Antibody Fv design against a 4Fe-4S ferredoxin-type protein

The site on this target, a 4Fe-4S ferredoxin-type domain-containing protein from Desulfosarcina, posed a problem of charge and solvation. It consisted mostly of loops and was rich in lysine and arginine. A binder that covers such a surface must compensate for the water it strips from charged side chains and exposed backbone.

Target sequence, possibly one domain of the protein: MRIKVDQSKCTGCLICEITCSLVHTGQVQREASAIRVKFGHLDHARHQPVVCRQCKRMLCLKSEDKKSDEMLRQSFFWKNDNHRKADCAFDALFASGDNLIHCNLCGGDPECIKSCPTGALRLSA

Starting Fv: VH: EVKLLESGGGLVQPGGSLKLSCAASGFTISNSAMNWVRQAPGKGLEWIGEILPGKDTTNYTPSLKDKFIISRDNAKNTLYLQMIKVRSEDTALYYCVRDDEEDEYLVSWGQGTLVTVSA VL: QAVVTQESALTTSPGETVTLTCRSSTGAITTSNYVNWVQEKPDHLFTGLIGGTSNRLPGVPARFSGSLIGDKAALTITGAQTEDEAIYFCALATPEPEVFGGGTKLTVL

Predicted structure:
């Protein structure tokens, strides 16, 4: 299960960032969002939502304790450990103070998908 | 159309080395996770390892970790398997297998290349 | 490392429905295991059938479907045909490494 992005539908409205930060922290702050939009700058360049791909091989979870890894998959806040951020091939772990911000899919019902006005975000089965 | 063509198999003596190639077309090899899988005569499939997109991180079946090196050449759109100090049990068909970029499914298989390790 | 177990052989007849199963030694199979089903035909022709537990890959006939049944993954062939005589492997990922089952030889008589 993962959030799939249709970049062609993304308008750069940032509602997904607003919703994610608000749901998880009670405050609207980009630094507390697990999904972040890279803006296109050239003619008709598309905006790109960046979010954890819930990879089959989660290299950011290199623990000898599988129970700890499972708890981290479900957690929105991880301790800020620079090697974990660097181990993400898609740059989808975001530093915020003492934390790394990780998408936990809101427990299986992503709020960012429900709030996206164009349907640029969808949940894969 | 995605195509994967393995080559470089052949007869090799125990203790020797061999480098297998997989020529890819119809997609950019650096954008997909690529896998090597083998099948010994009369046996099932054994996953050897993978190379992931982005940082080219490699992962291997633990018992095979010191026997193989997976790499790729993006300019040639080619995947490689370096075999080290081969033994008779390494006799097998070796397959190149592509993961789907979006969903990470095992979607495309090559025809395989035969490696025979003779005593 | 997980041991993935499949029936060694199954026999069916044309037009019948047959279900192949795949089970893990480490526990129940879930959607997090990235289950794949692969068909092997002579001579060592491998074709992907199902990915992500239930998603039919492009070009795969509609008679093939994937599911979870209890603790197992399942491949169901609804209305088996003589060309479906093959060896069928399941593959599990997460945790690493990727592990194939021993394969099920399906005979269609």
């Amino acid at each position: 299960m993962r959030i799939k992005v249709d970049q062609s539908k993304c308008t750069g409205c940032l509602i997904c960032e607003i919703t994610c930060s608000l749901v998880h922290t009670g405050q609207v702050q980009r630094e507390a969002s697990a999904i972040r939009v890279k803006f296109g700058h050239l003619d008709h360049a598309r905006h790109q939502p960046v979010v954890c791909r819930q990879c089959k091989r989660m290299l950011c979870l290199k623990s000898e304790d599988k129970k700890s890894d499972e708890m981290l998959r479900q957690s929105f806040f991880w301790k800020n450990d620079n090697h974990r951020k660097a181990d993400c091939a898609f740059d989808a772990l975001f530093a915020s103070g003492d934390n790394l911000i990780h998408c936990n899919l809101c427990g299986g019902d992503p709020e960012c998908i429900k709030s996206c006005p164009t349907g640029a975000l969808r949940l894969s089965a | 159309e995605v195509k994967l063509l393995e080559s470089g198999g052949g007869l090799v003596q125990p203790g020797g080395s061999l480098k297998l190639s997989c020529a890819a077309s119809g997609f950019t090899i650096s954008n997909s996770a690529m896998n090597w899988v083998r099948q010994a005569p009369g046996k099932g499939l054994e996953w050897i390892g993978e190379i992931l997109p982005g940082k080219d991180t490699t992962n291997y079946t633990p018992s095979l970790k010191d026997k193989f090196i997976i790499s790729r050449d993006n300019a040639k759109n080619t995947l490689y398997l370096q075999m080290i100090k081969v033994r008779s049990e390494d006799t097998a068909l070796y397959y190149c297998v592509r993961d789907d970029e979006e969903d990470e499914y095992l979607v495309s298989w090559g025809q395989g290349t035969l490696v025979t390790v003779s005593a | 490392q997980a041991v993935v177990t499949q029936e060694s052989a199954l026999t069916t007849s044309p037009g019948e429905t047959v279900t192949l199963t795949c089970r893990s030694s480490t526990g129940a199979i879930t959607t997090s295991n990235y289950v794949n089903w692969v068909q092997e035909k002579p001579d060592h022709l491998f074709t992907g059938l199902i990915g992500g537990t239930s998603n039919r890959l492009p070009g795969v006939p509609a008679r093939f479907s994937g599911s979870l049944i209890g603790d197992k993954a399942a491949l169901t062939i609804t209305g088996a045909q003589t060309e479906d005589e093959a060896i069928y492997f399941c593959a599990l990922a997460t945790p690493e490494p990727e592990v194939f089952g021993g394969g099920t030889k399906l005979t269609v008589l």

Residues are numbered sequentially along each chain, not by an antibody scheme. However plausible they look, the structures and binding effects here were all computed, not measured.

Trial 1. The heavy-chain swap L52D scored below the starting design. In CDR-H2, the leucine had rested against target R57 and L59, and with aspartate there the Fv could not be placed reliably. Losing that nonpolar contact may have mattered in this background, although an acid might seem a natural neighbor for arginine. The starting design was kept.

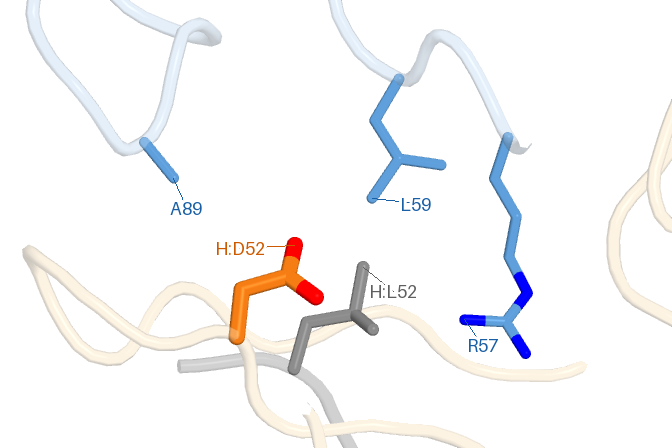
Heavy-chain L52D near target R57, L59 and A89, with the old side chain in gray, the new one in orange and target residues in blue. Only one of the repeated predictions is pictured each time, with dashes for its possible hydrogen bonds; the text follows the consensus of the predictions, so the two can differ.

Trial 2. Heavy-chain D103Y + light-chain Y34G was disfavored by the calculation and set aside. The CDR-H3 aspartate had formed a salt bridge with target K4, while the CDR-L1 tyrosine had lain against target K56 and hydrogen-bonded to the Q54 backbone. No dependable binding geometry emerged. Either the missing charge or the missing ring could have been responsible.

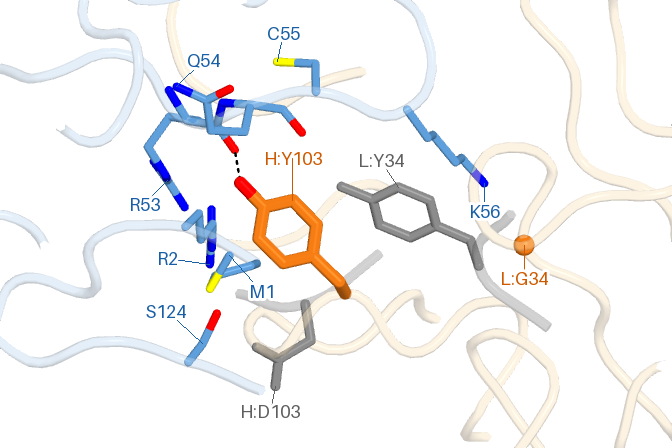
Heavy-chain D103Y + light-chain Y34G, with target residues including R2, Q54 and K56.

Trial 3. For heavy-chain D99N + E102R + D103E with light-chain Y34V, the predicted effect was negative. The swaps neutralized the heavy-chain partner of target K56, put a positive charge where glutamate had met target R2 and K4, lengthened the acid paired with K4, and removed the ring beside K56. Repulsion and lost packing were plausible causes, but the complex was too uncertain to show new contacts. None of the swaps was kept.

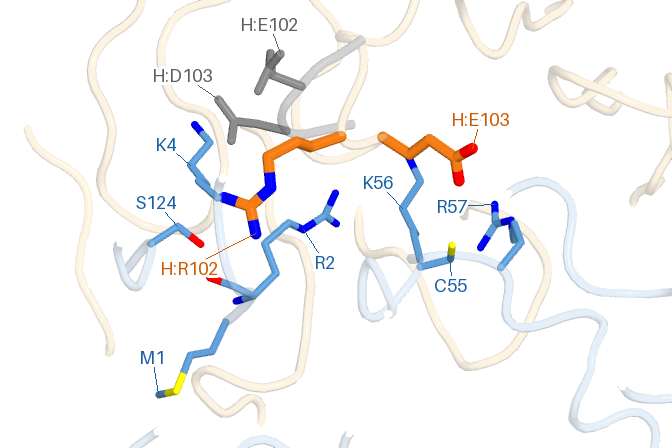
Heavy-chain E102R + D103E, overlaid on the earlier design's pose, near target R2, K4 and K56.

Trial 4. Heavy-chain E50D + D99S with light-chain A93V + E96L left predicted affinity about unchanged. The shorter heavy-chain D50 still paired with target R57, but heavy-chain S99 and light-chain L96 gave up salt bridges to target K56 and R57, respectively, and light-chain V93 only grazed K56. The Fv shifted, losing contact with target L59 while CDR-H2 reached target C88, A89 and F90. Those gains may have offset the losses. The starting design remained the best design so far.

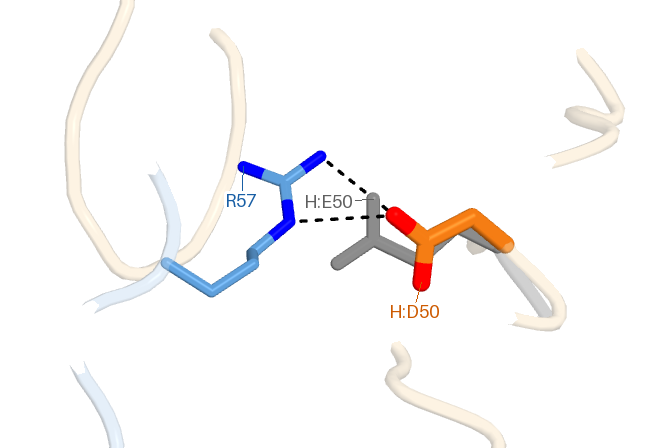
Heavy-chain E50D beside target R57, with the old binder overlaid on the new pose.

Trial 5. With heavy-chain D103A + E104Q and light-chain Y34P + E98Q, predicted affinity decreased, and the variant was dropped. Heavy-chain D103 and E104 had paired with target K4 and R2, respectively, and light-chain E98 with target K56 and R57. All these acids were neutralized, while proline removed the CDR-L1 ring and constrained the backbone. The calculation found no convincing arrangement, and the effect of charge could not be separated from that of shape.

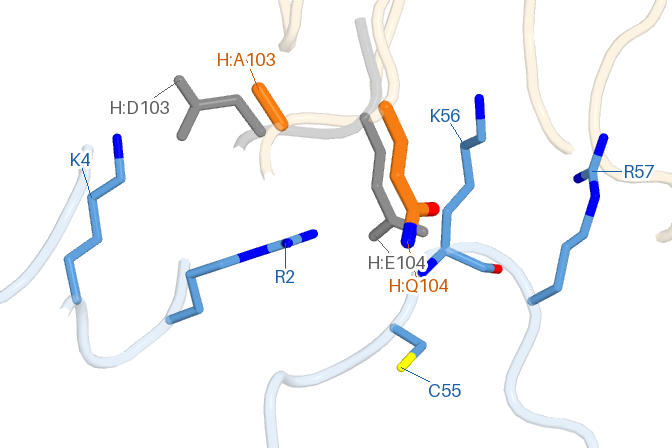
Heavy-chain E104Q + D103A, overlaid on the earlier design's pose, near target R2, K4 and K56.

Trial 6. Heavy-chain N59D + D99E scored above the starting design and became the best design so far. At heavy-chain position 99, aspartate had paired only with target K56, whereas glutamate, a methylene longer, also reached R57. Heavy-chain position 59 stayed peripheral, trading faint contact with target R57 and L59 for faint contact with K66. Elsewhere, light-chain Y34 gained a hydrogen bond to target R73, light-chain E98 lost its bridge to R57, and CDR-H2 lost contacts with target A86 and L59. Longer reach or added negative charge could have helped, but neither swap was tested alone.

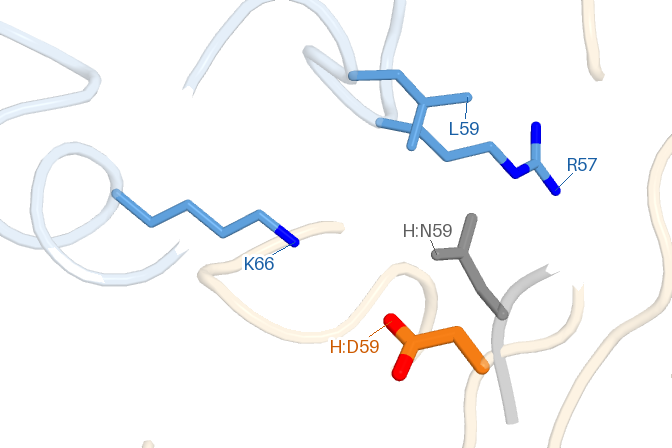
Heavy-chain N59D with target R57, L59 and K66.

Trial 7. Adding heavy-chain G54R increased predicted affinity, and the swap was carried forward. The CDR-H2 glycine had made no lasting contact, whereas arginine lay against target F90, despite coming near the like charge of target R53. Heavy-chain K55 also gained a hydrogen bond to the target C88 backbone, and heavy-chain E104 settled against target C55. The added contacts apparently outweighed any repulsion.

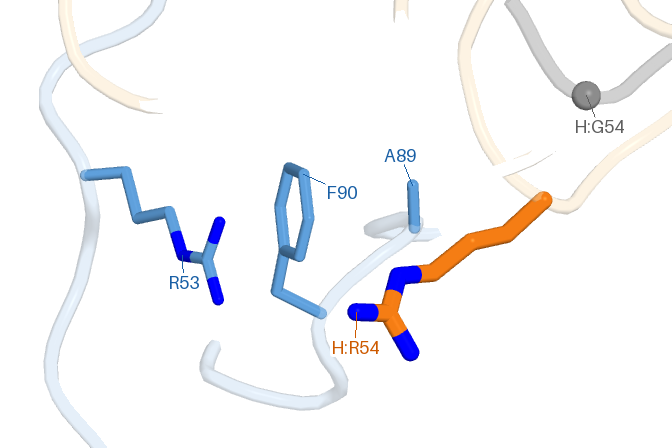
Heavy-chain G54R with target R53, A89 and F90.

Trial 8. Heavy-chain L52D with light-chain S32Y + Y34F + P97I was favored by the calculation and became the best design so far. Where light-chain S32 had lacked a steady partner, tyrosine fitted against target R73, Q74, N104, L105 and G107 and hydrogen-bonded to the N104 and G107 backbone. Light-chain F34 lost the tyrosine's hydrogen bond to target R73, but its ring touched R2, Q54, K56 and R73. In CDR-L3, light-chain I97 turned a marginal contact with target R57 into a hydrogen bond from its own backbone. The Fv shifted, bringing light-chain T31 onto target M1 and moving heavy-chain R54 from target R53 and F90 to L59. Heavy-chain D52 only brushed L59, so a swap disfavored alone in trial 1 was accommodated in this combination. The new tyrosine looked like a major contributor, though this trial did not isolate it.

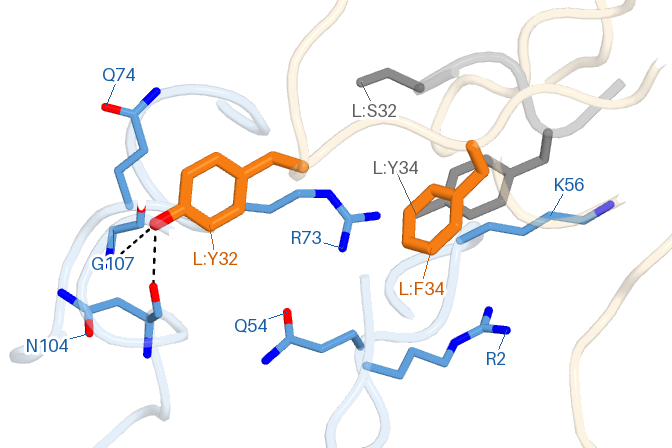
Light-chain Y34F + S32Y, with target residues including K56, R73, Q74, N104 and G107.

Trial 9. Heavy-chain E102N + E104R + Y105G with light-chain Y32P scored far below the best design so far and was discarded. Heavy-chain E102 had paired with target K4, and heavy-chain E104 with target R2 while also hydrogen-bonding to K56. Heavy-chain Y105 had been marginal. No trustworthy complex was obtained, but reversing a charge between basic residues while removing the light-chain tyrosine probably disrupted both CDR-H3 and CDR-L1 contacts.

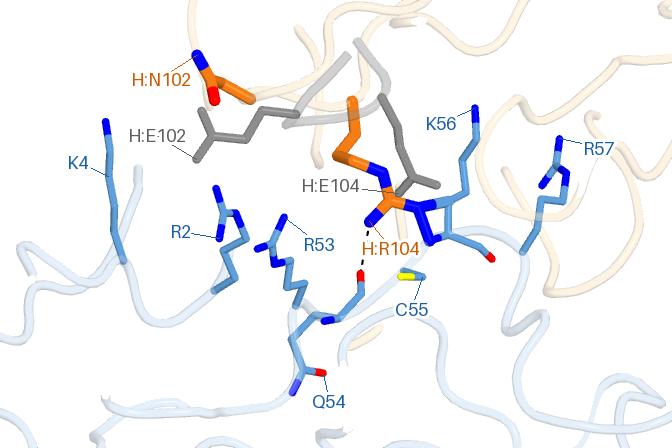
Heavy-chain E104R + E102N, with target residues including R2, K4 and K56.

Trial 10. The predicted effect of heavy-chain L106R was negative, so leucine stayed. It had only skimmed target K56, and arginine found no stable partner, so direct contacts explained little. Nearby, heavy-chain E102 switched from target K4 to R2, and heavy-chain D103 lost its hold on both. Heavy-chain E101 gained a hydrogen bond to the target K56 backbone, but heavy-chain K55 approached the like charge of target R57. The added positive charge may have unsettled the acidic CDR-H3 loop.

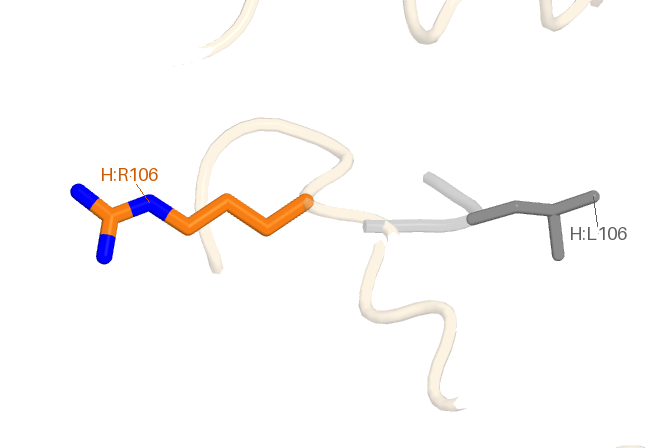
Heavy-chain L106R, with the old binder overlaid on the new pose and no target residue near enough to draw.

Trial 11. Heavy-chain S32A + E99D with light-chain Y32S + I97R decreased predicted affinity and was not adopted. Light-chain S32 retained only target R73 from the tyrosine's contacts, and light-chain R97 lost the backbone hydrogen bond to target R57. Heavy-chain D99 still paired with target K56, and heavy-chain position 32 stayed off the interface. Polar contacts with target M1 and R2 also disappeared. The light-chain swaps therefore seemed the likelier cause.

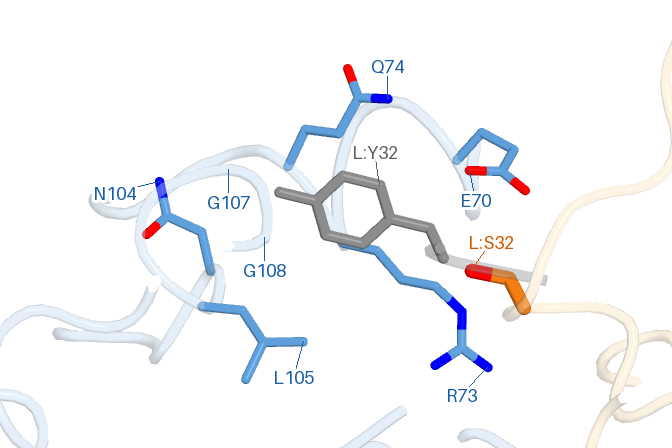
Light-chain Y32S, with target residues including R73, Q74, N104 and G107.

Trial 12. On its own, light-chain Y32L scored below the best design so far. Leucine still met target R73 and Q74, but lost the packing against N104, L105 and G107 and the hydrogen bonds to their loop. Light-chain T31 also lost its backbone bond to target M1, and light-chain F34 its contact with target R2. This isolated the predicted value of the tyrosine, which was kept, and suggested that an aliphatic side chain could not replace its reach and hydroxyl.

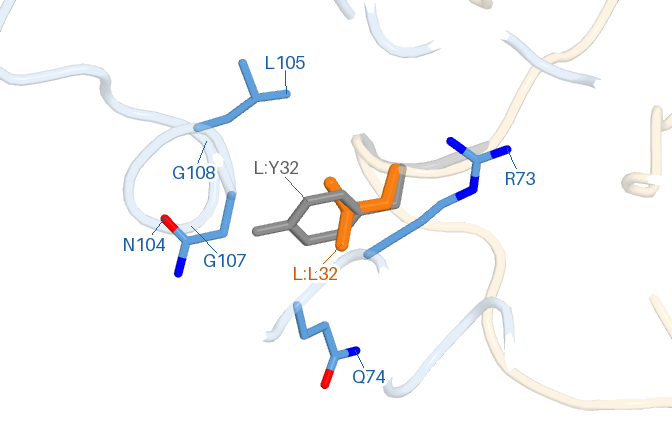
Light-chain Y32L with target R73, Q74, N104, L105, G107 and G108.

Trial 13. Heavy-chain E50D + D52Y with light-chain Y32E + P95D was strongly disfavored by the calculation and left behind. Heavy-chain D50 kept the salt bridge to target R57, and heavy-chain Y52 made fuller contact with target L59. Light-chain P95 had rested on target M58, K66 and D69; aspartate kept M58, hydrogen-bonded through its backbone to K66 and paired with R73. However, light-chain E32 made no sustained contact, and the shifted Fv let go of target M1 and returned heavy-chain R54 to the vicinity of target R53. The new pairing apparently could not make up for these changes.

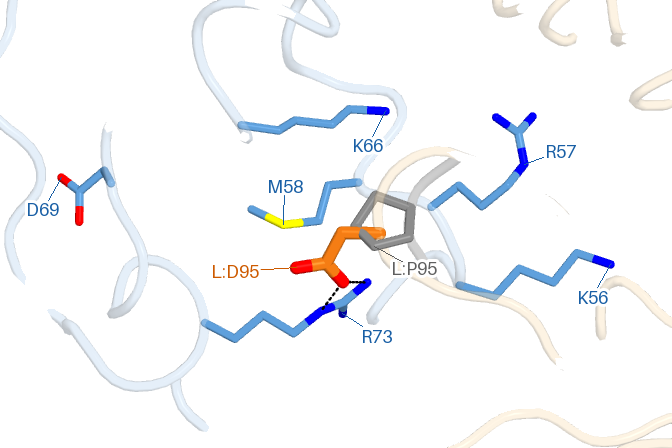
Light-chain P95D, with target residues including M58, K66, D69 and R73.

Trial 14. Light-chain E96D scored about level with the best design so far and was not retained. The CDR-L3 glutamate had only glancing contact with target R57, S63 and K66, and aspartate remained similarly loose beside R57 and K66. Side-chain length seemed to matter little at this edge of the interface.

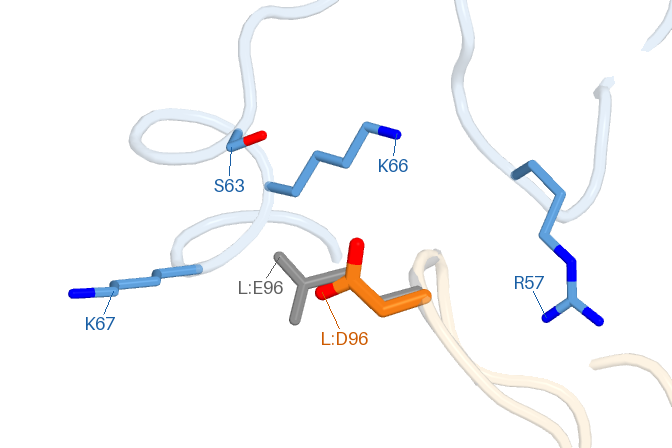
Light-chain E96D with target R57, S63, K66 and K67.

Trial 15. Heavy-chain E99L + E104D with light-chain Y32A + F34V caused a large decrease in predicted affinity and was rejected. The swaps removed an acid paired with target K56, shortened the one spanning target R2 and K56, and stripped CDR-L1 of the rings that had met target R73 and its surroundings. The Fv had no well-defined placement, so the loss could not be assigned to any one swap.

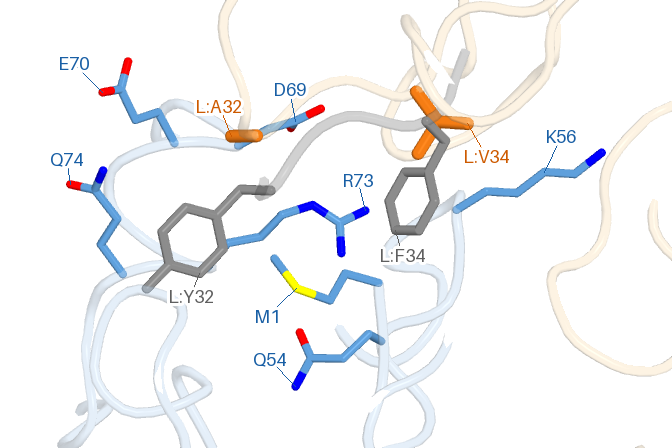
Light-chain Y32A + F34V, with target residues including Q54, K56, R73 and Q74.

The best design overall came from trial 8 and carried heavy-chain L52D + G54R + N59D + D99E and light-chain S32Y + Y34F + P97I. It scored far above the starting design, and its interface was predicted with confidence.

Final Fv: VH: EVKLLESGGGLVQPGGSLKLSCAASGFTISNSAMNWVRQAPGKGLEWIGEIDPRKDTTDYTPSLKDKFIISRDNAKNTLYLQMIKVRSEDTALYYCVREDEEDEYLVSWGQGTLVTVSA VL: QAVVTQESALTTSPGETVTLTCRSSTGAITTYNFVNWVQEKPDHLFTGLIGGTSNRLPGVPARFSGSLIGDKAALTITGAQTEDEAIYFCALATPEIEVFGGGTKLTVL

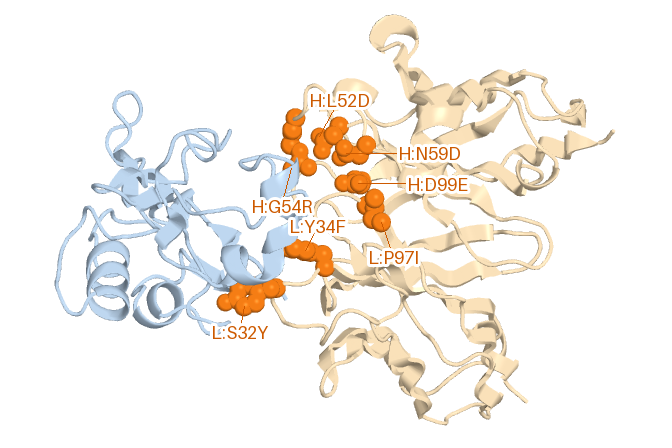
The whole final complex, with the target in pale blue, the binder in pale orange and side chains that differ from the start as orange spheres.

The predictions favored a binder that combined well-placed acids with aromatic packing. Heavy-chain E102 and D103 paired with target K4, heavy-chain E104 with R2, heavy-chain E99 with K56 and heavy-chain E50 with R57, while light-chain E98 bridged target K56 and R57. Not every acid appeared essential, since a variant with serine at heavy-chain 99 and leucine at light-chain 96 held level with the start.

The clearest preferences, each supported by a single swap, were tyrosine over leucine at light-chain 32, where it reached the target backbone at N104 and G107, and arginine over glycine at heavy-chain 54. Light-chain 34 appeared to need an aromatic ring against target K56. Every variant without one lost a reliable placement, as did every variant that replaced heavy-chain E104, though always alongside other swaps.

The calculations argued against shrinking the CDR-L1 aromatics, putting arginine into the acidic CDR-H3, or neutralizing the acids facing target R2 and K4. Nor did they reward negative charge everywhere: on this basic surface, they favored acids within reach of a lysine or arginine partner, and rings where the target offered a surface to lie against.